Designing a helical minibinder against an ArsR-type domain

This site asks a binder to cover a long, largely hydrophobic surface spread over several helices, while accommodating the acidic and basic side chains along its rim. The target is an HTH arsR-type domain-containing protein from the Terrabacteria group, and the binder is a 71-residue miniprotein that meets it with two helices.

Target sequence: MMSKYENYDLAVNEMSEDELSDLADLFKMFSDSTRIKILYDLLEGEKNVGEITKDLGMNQSAISHQLKLLKTSKLIKSRREGKAMIYSLADDHVKTIIATGKEHIEED

Starting binder: SSEEIIDIFISLMAIASTMMRIVMRLIQEPKVGEEKKKKLRKLYKYAKEMYKAALKLLKEEKEKEEEEEEG

Co-folded model of the target and the binder:
Amino acid sequence: MMSKYENYDLAVNEMSEDELSDLADLFKMFSDSTRIKILYDLLEGEKNVGEITKDLGMNQSAISHQLKLLKTSKLIKSRREGKAMIYSLADDHVKTIIATGKEHIEED
Amino acid sequence: SSEEIIDIFISLMAIASTMMRIVMRLIQEPKVGEEKKKKLRKLYKYAKEMYKAALKLLKEEKEKEEEEEEG
Repeated sequence: MMSKYENYDLAVNEMSEDELSDLADLFKMFSDSTRIKILYDLLEGEKNVGEITKDLGMNQSAISHQLKLLKTSKLIKSRREGKAMIYSLADDHVKTIIATGKEHIEED
Repeated sequence: SSEEIIDIFISLMAIASTMMRIVMRLIQEPKVGEEKKKKLRKLYKYAKEMYKAALKLLKEEKEKEEEEEEG
């Protein structure tokens, strides 16, 4: 099984300034433990804020703040369903980033 | 499961450390312009912070696992 990190070396070397800025912003979103927990929690599927709050054991205000940051950064999306706002990972891009690390562990 | 969660955090640390290594190599290249170096430094900063955040979560999950085993 090939390591995905070999491709990172080539990809980063070829990136434009704008692409590097976008990549840095992505790493910024992963630089907070609460945001990592939220993204991981949503791997299981879409959830409302109450479900996320229960899963993480944190106060709802803190979770809501981080959800706003993640949504603004386009890492998660939301839709209204009745009175509830339902959150999910924005696309397979985010899922692939998280899953990439699992594949690397299996090689080591 | 706890093993899957731990694997994810270790993976984020591995991704972050790999990125830090790549950036450190690229920043030293004499042909890299200052604007690109600025973006690379920003990327290094957040990769380092990502490593720290994932490490914190890994430690918390291992402590949780130990408490469950002591039951």

All structures and binding effects here are model predictions, so experiments might show something different. Each design is made from, and compared with, the best one so far, called the baseline.

1. I15V/L43R changes both binder helices. Ile15 rests on target Phe27, and Leu43 lies against target Leu23, Ala24 and Phe27. The pair is predicted to weaken binding greatly, and the starting design remains the baseline. No reliable complex emerges. Burying arginine among nonpolar groups is a plausible cause, although the shorter valine may contribute.

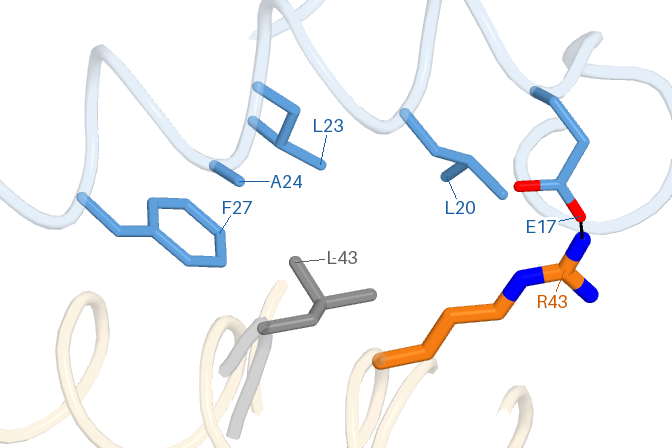
L43R near target Leu23, Ala24 and Phe27, with the old side chain gray, the new one orange and target residues blue. In every panel, a dashed line is a polar contact in that particular model; the description keeps to bonds found in a majority of the models.

2. In V23A/L26I, both on the first helix, binder Val23 has no lasting target contact, while Leu26 touches target Val12 and Asn13. The result is predicted to be beneficial and becomes the baseline. Ile26 keeps the same partners and Ala23 stays out of contact, so the contacts do not explain the gain.

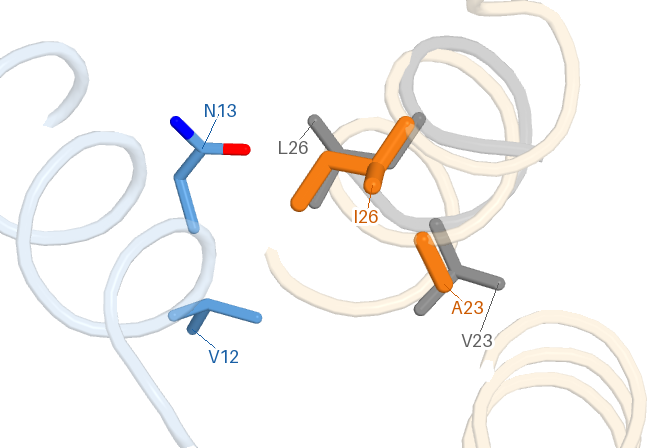
L26I and V23A with target Val12 and Asn13.

3. A16Q/E49L replaces binder Ala16, which grazes target Phe27, and Glu49, which leans on target Ser31 from the second helix. Predicted binding weakens sharply, and both substitutions are dropped. The binder cannot be placed with confidence. Glutamine may be too large or polar beside the ring, but its effect cannot be separated from that of losing the glutamate.

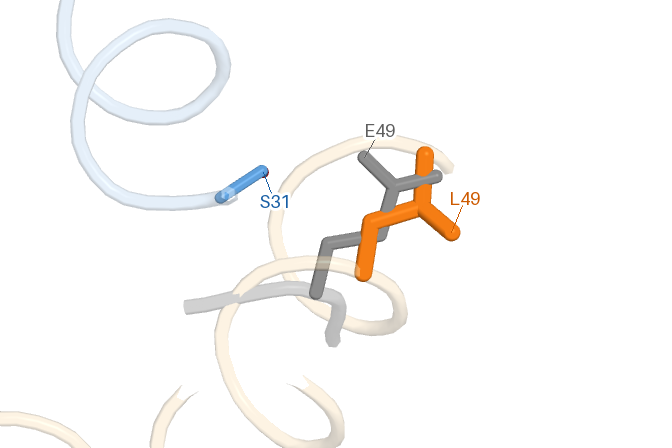
E49L beside target Ser31.

4. A16M/I22L alters the same alanine beside target Phe27, along with binder Ile22, which sits among target Tyr5, Tyr8, Asp9 and Val12. This design is predicted to be strongly deleterious and is discarded. It has no dependable binding mode. Both larger replacements for Ala16 accompany this result, which suggests limited room there, though neither is tested alone.

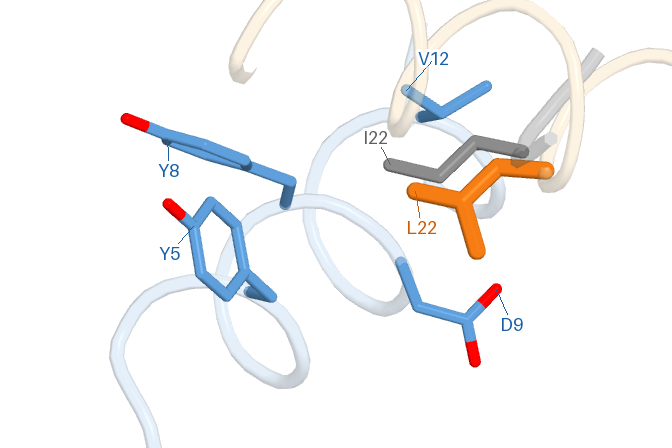
I22L among target Tyr5, Tyr8, Asp9 and Val12.

5. D7K/A53G reverses the charge of binder Asp7, which brushes target Ile105, and removes the methyl group that Ala53 sets against target Ser31, Asp32 and Ser33. It is predicted to weaken binding, so the baseline stands. Lys7 finds no stable partner, and Gly53 only skims target Ser31. Glycine probably costs both packing and helix stability.

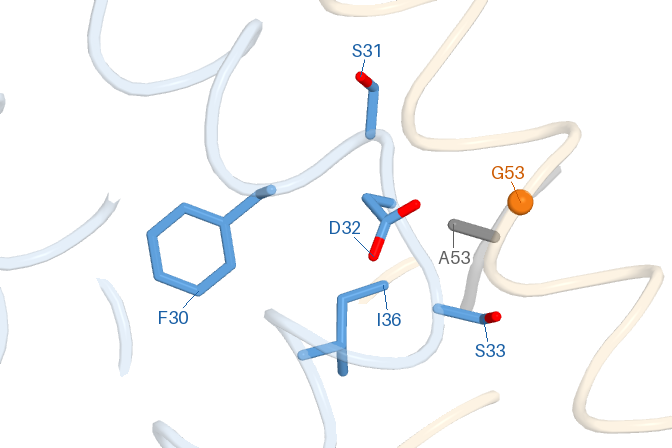
A53G beside target Ser31, Asp32 and Ser33.

6. I5K/R21K/I22V lies entirely on the binder's first helix. In the baseline, Ile5 has no persistent contact, Arg21 touches target Tyr5, and Ile22 meets target Tyr5, Tyr8, Asp9 and Val12. Together the substitutions are predicted to strengthen binding, and all are carried forward. Lys5 now lies against target Tyr40, Lys21 and Val22 retain their predecessors' partners, and binder Thr18 and Met19 reach target Tyr8. The smaller valine may let the helix settle closer, but the credit cannot be divided.

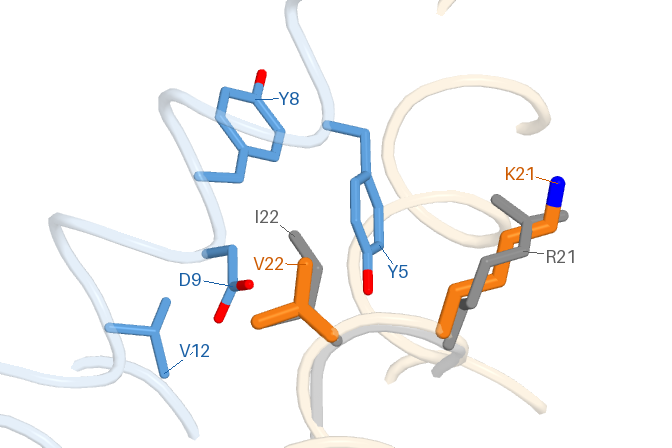
I22V and R21K with target Tyr5, Tyr8, Asp9 and Val12.

7. S11W/G33S enlarges binder Ser11, only lightly in contact with target Gly101, and Gly33, a loop residue without a regular partner. The predicted effect is neutral, and neither is kept. Trp11 covers target Lys4, Thr100 and Gly101 and hydrogen-bonds to the backbone of target Ile97. Ser33 bonds to target Glu17, but binder Glu35 also approaches that carboxylate, and the repulsion may offset the gains.

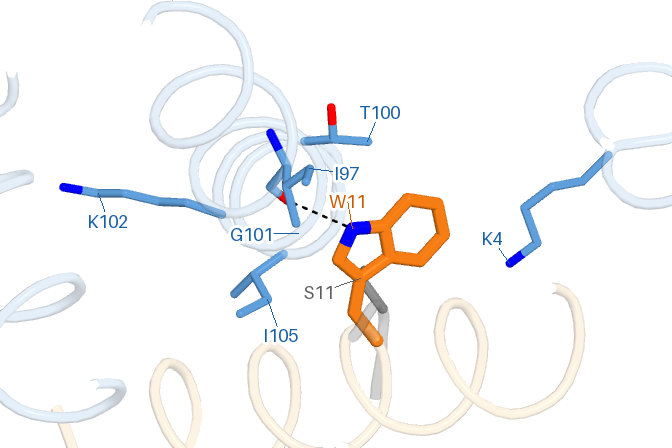
S11W near target Lys4, Ile97, Thr100 and Gly101.

8. A47V/L57Q moves to the second helix, where binder Ala47 abuts target Phe27 and Leu57 rests on target Ser33, Ile36 and Lys37. Binding is predicted to weaken severely, leaving the baseline unchanged. No trustworthy arrangement of the complex results. Valine could crowd the aromatic ring, and glutamine could be a poor substitute in a nonpolar contact.

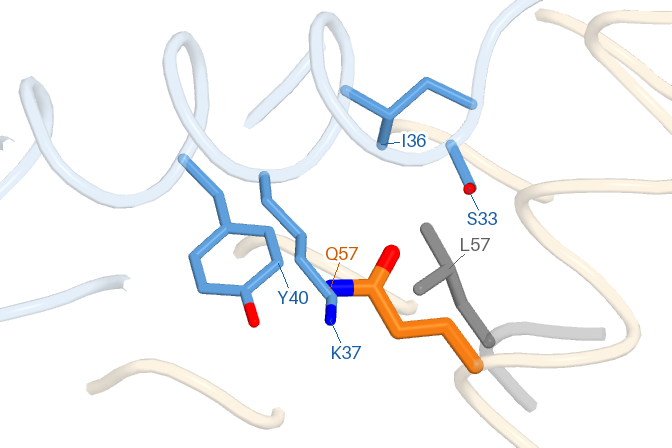
L57Q laid onto the earlier design's pose, near target Ser33, Ile36 and Lys37.

9. S11R/V22T/K36R involves binder Ser11, next to target Gly101; Val22, on the target patch from Tyr5 to Val12; and Lys36, which touches target Leu20 and hydrogen-bonds to the backbone of target Asn13 and Met15. The combination is predicted to be deleterious and is set aside. Arg11 bonds to target Thr100 and His104, Thr22 bonds to target Asp9, and Arg36 and Lys39 form salt bridges with target Glu17. However, Arg11 nears the positive charge of target Lys4, and Thr22 loses both target tyrosines. Those costs may outweigh polar bonds that must compete with water.

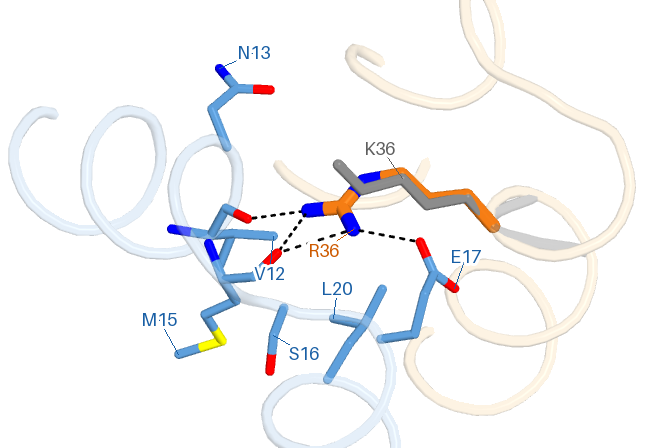
K36R with target Val12, Asn13, Met15, Glu17 and Leu20.

10. T18L/L40W adds bulk at binder Thr18, which contacts target Tyr5 and Tyr8, and at Leu40, which contacts target Leu20. It is predicted to weaken binding markedly and is not adopted. Trp40 reaches target Val12 as well as Leu20, but Leu18 has no consistent contact. Despite gains elsewhere, binder Met19 loses target Tyr8 and Val12, and binder Val22 loses target Tyr5. The indole may be wedging this end of the interface apart.

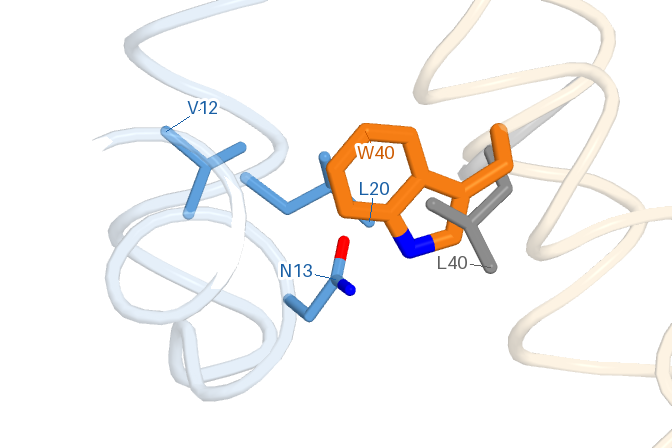
L40W near target Val12, Asn13 and Leu20.

11. T18L/V22Q changes two binder residues that share target Tyr5 and Tyr8, with Val22 also touching target Asp9 and Val12. The prediction is deleterious, and the baseline holds. Leu18 just grazes target Tyr5, while Gln22 hydrogen-bonds to target Asp9 and gives up its other partners. Binder Arg25 loses its salt bridge to that aspartate. As with threonine, a polar residue at 22 seems to trade useful packing for a hydrogen bond.

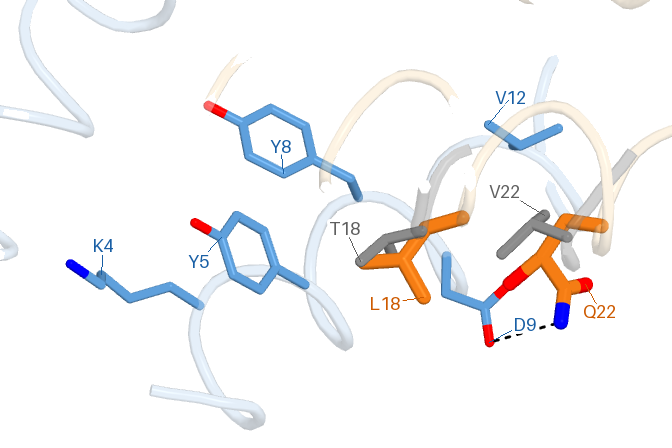
V22Q and T18L with target Tyr5, Tyr8, Asp9 and Val12.

12. K36R/A47R puts arginines in place of binder Lys36, which bonds to the target backbone at Asn13 and Met15, and Ala47, which faces target Phe27. The pair is predicted to be highly deleterious and is rejected. The binder's placement becomes uncertain. Since Arg36 is compatible with a defined complex in design 9, the likelier cause is a long, charged side chain at 47.

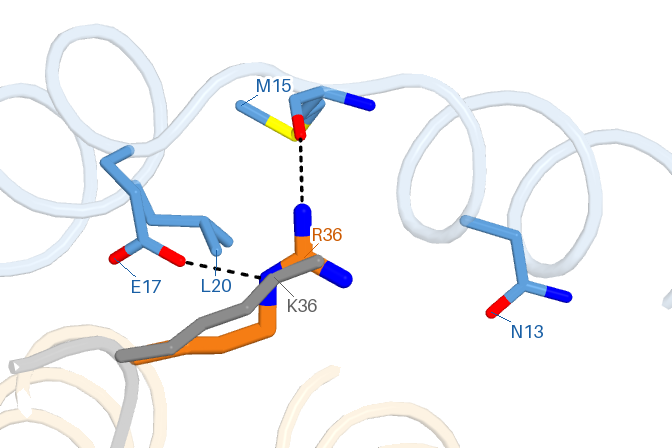
K36R near target Asn13, Met15, Glu17 and Leu20.

13. F9A/A47G trims binder Phe9, in marginal contact with target Ile36, and Ala47, against target Phe27. Weaker binding is predicted, and neither substitution is retained. Ala9 falls out of contact and Gly47 scarcely reaches the ring. Binder Ser1 and Glu4 gain hydrogen bonds to target Tyr40, while binder Met19 and Leu57 lose target Leu23 and Ser33, respectively. Taken with valine and arginine, glycine suggests that a methyl group best fills the space at 47.

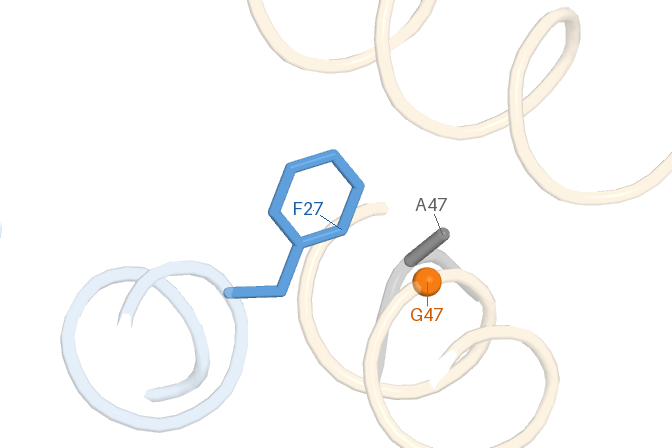
A47G beside target Phe27.

14. I26N/K56Q introduces amides at binder Ile26, which lies on target Val12 and Asn13, and Lys56, which brushes target Ser33. This is predicted to be neutral, so the baseline stays. Asn26 keeps target Val12 and hydrogen-bonds to target Asp9, and Gln56 remains peripheral. Position 26 may be exposed enough for a polar bond to replace some packing.

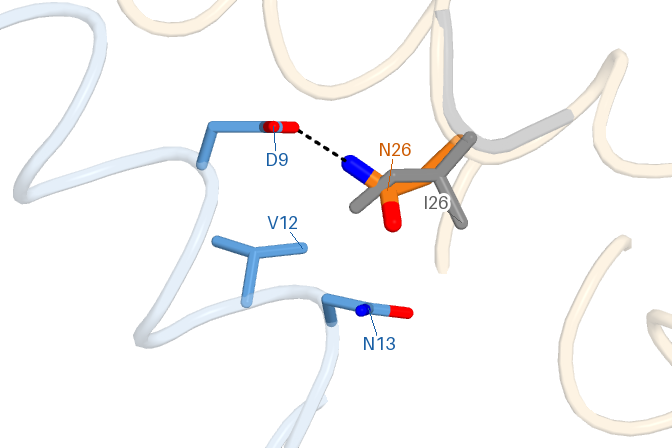
I26N with target Asp9, Val12 and Asn13.

15. F9L/R25N replaces binder Phe9, at the fringe of target Ile36, and Arg25, which forms a salt bridge with target Asp9. The design is predicted to weaken binding substantially and goes no further. Leu9 is as marginal as the phenylalanine, but Asn25 no longer engages the target, and contacts with target Leu23 and Tyr5 are lost elsewhere. The missing ion pair is the more evident explanation, though it is not isolated.

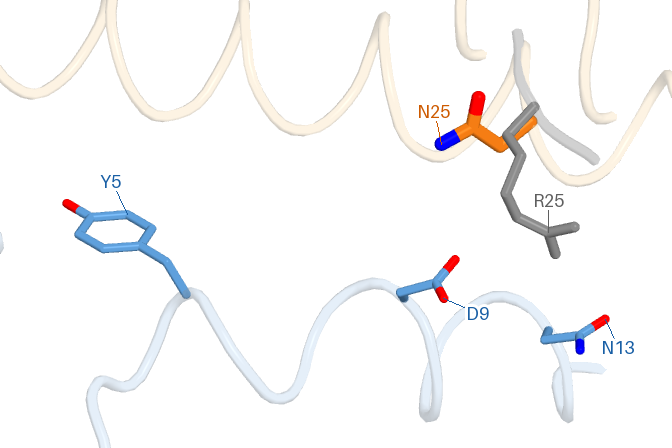
R25N near target Tyr5, Asp9 and Asn13.

16. I8L/E35R/L57F spans the interface. Binder Ile8 contacts target Ile98 and Ala99, Glu35 lightly touches target Glu17, and Leu57 meets target Ser33, Ile36 and Lys37. The predicted effect is strongly deleterious, and all three are dropped. Leu8 now sits on target Tyr40 and Ile98, Arg35 leans on target Glu17, and Phe57 keeps the leucine's partners. Binder Met19 and Ala53 lose target Leu23 and Asp32, respectively, but these modest shifts do not readily explain so large a loss.

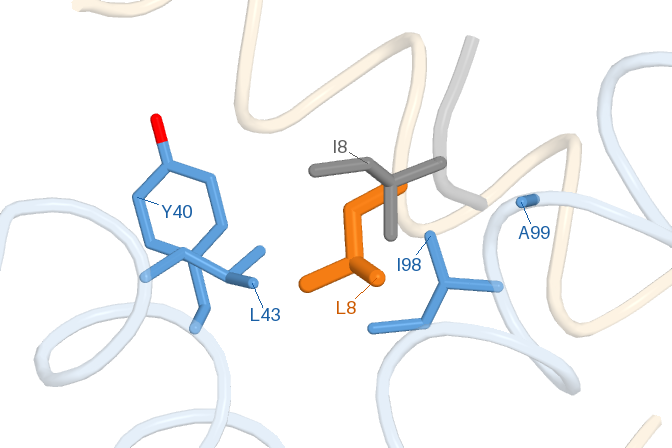
I8L among target Tyr40, Leu43, Ile98 and Ala99.

17. E4K/T18L combines a charge reversal at binder Glu4, which has no sustained contact, with replacement of Thr18 against target Tyr5 and Tyr8. It is predicted to strengthen binding and becomes the baseline. Leu18 holds both tyrosines, and binder Lys4 grazes target Tyr40. Binder Phe9, Ser11 and Ala14 gain target Ile36, Ile98 and Gly101, respectively, although binder Met19 loses target Tyr8, Val12 and Leu23. Leucine may suit the aromatic rings provided its surroundings keep it in reach, which would implicate the accompanying substitutions in designs 10 and 11.

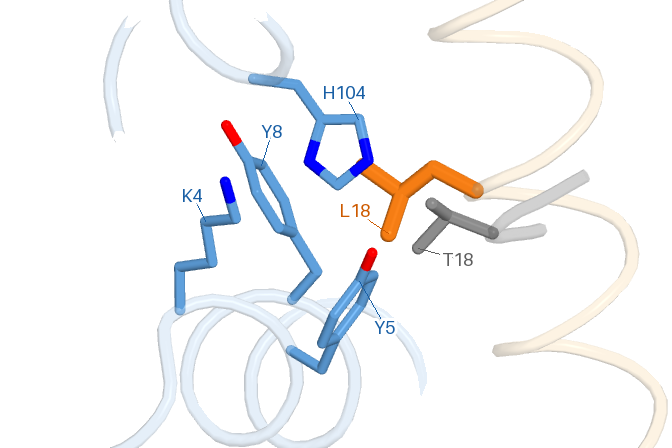
T18L with target Lys4, Tyr5, Tyr8 and His104.

18. M19E/M50Q exchanges two binder methionines that converge on target Phe27, with Met50 also touching target Phe30. Binding is predicted to weaken greatly, so both methionines stay. Glu19 and Gln50 still meet those rings, and Glu19 hydrogen-bonds to target Tyr8, but binder Glu29 and Lys36 lose bonds to target Asn13. Stripping water from polar groups in this aromatic region probably costs more than the contacts return.

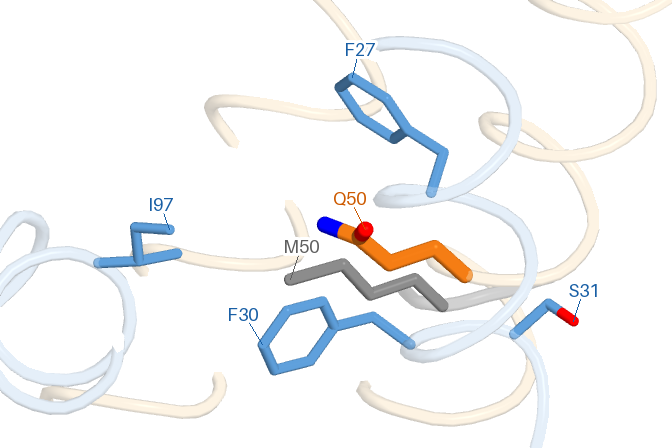
M50Q near target Phe27, Phe30, Ser31 and Ile97.

19. I15A/M19D shortens binder Ile15, which spans target Phe27, Ile97 and Thr100, and puts an acid in place of Met19 beside target Phe27. This is predicted to be severely deleterious and is not kept. No convincing complex forms, plausibly because a cavity and an unpaired charge arrive together in the hydrophobic center.

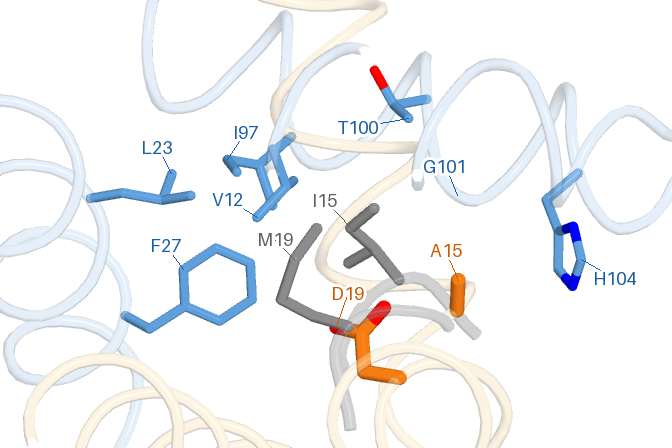
I15A and M19D laid onto the earlier design's pose, near target Phe27, Ile97 and Thr100.

The best design overall is design 17, which carries E4K/I5K/T18L/R21K/I22V/V23A/L26I and is predicted to bind far better than the start.

Final binder: SSEKKIDIFISLMAIASLMMKVAMRIIQEPKVGEEKKKKLRKLYKYAKEMYKAALKLLKEEKEKEEEEEEG

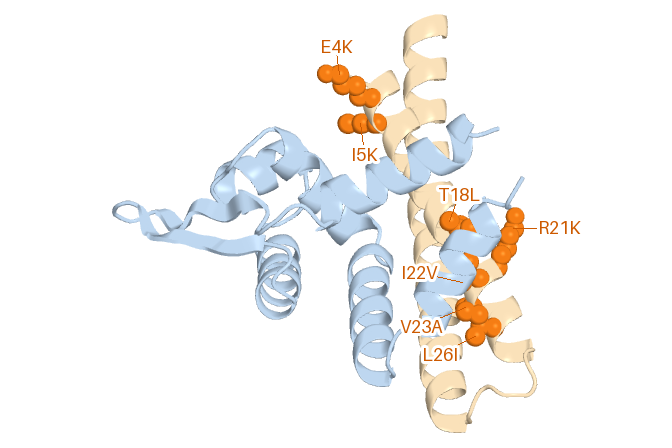
The final complex, with the target pale blue, the binder pale orange and side chains that differ from the start as orange spheres.

The predictions favor a closely fitted nonpolar center around target Phe27 and Phe30, supplied by binder Leu12, Ile15, Met19, Leu43, Tyr46, Ala47 and Met50. Alanine appears to be the preferred size at binder positions 16 and 47. On the target's Tyr5, Tyr8 and Val12 patch, they favor aliphatic residues such as binder Leu18 and Val22, while position 26 also tolerates asparagine. At the other end, the best design retains binder Ile8 against target Tyr40 and Ile98, and binder Ala53 and Leu57 along the target stretch from Asp32 to Lys37.

Polar groups are favored at the rim, where binder Arg25 pairs with target Asp9, binder Glu29 and Lys36 bond to target Asn13, and binder Lys5 lies on target Tyr40. The predictions argue against charges or amides in the center, polar residues at binder position 22, tryptophan at 40, and glycine in place of the contacting alanines. Because the substitutions always come in groups, these preferences are inferences, but added hydrogen bonds repeatedly fail to improve predicted binding when they come at the expense of nonpolar packing.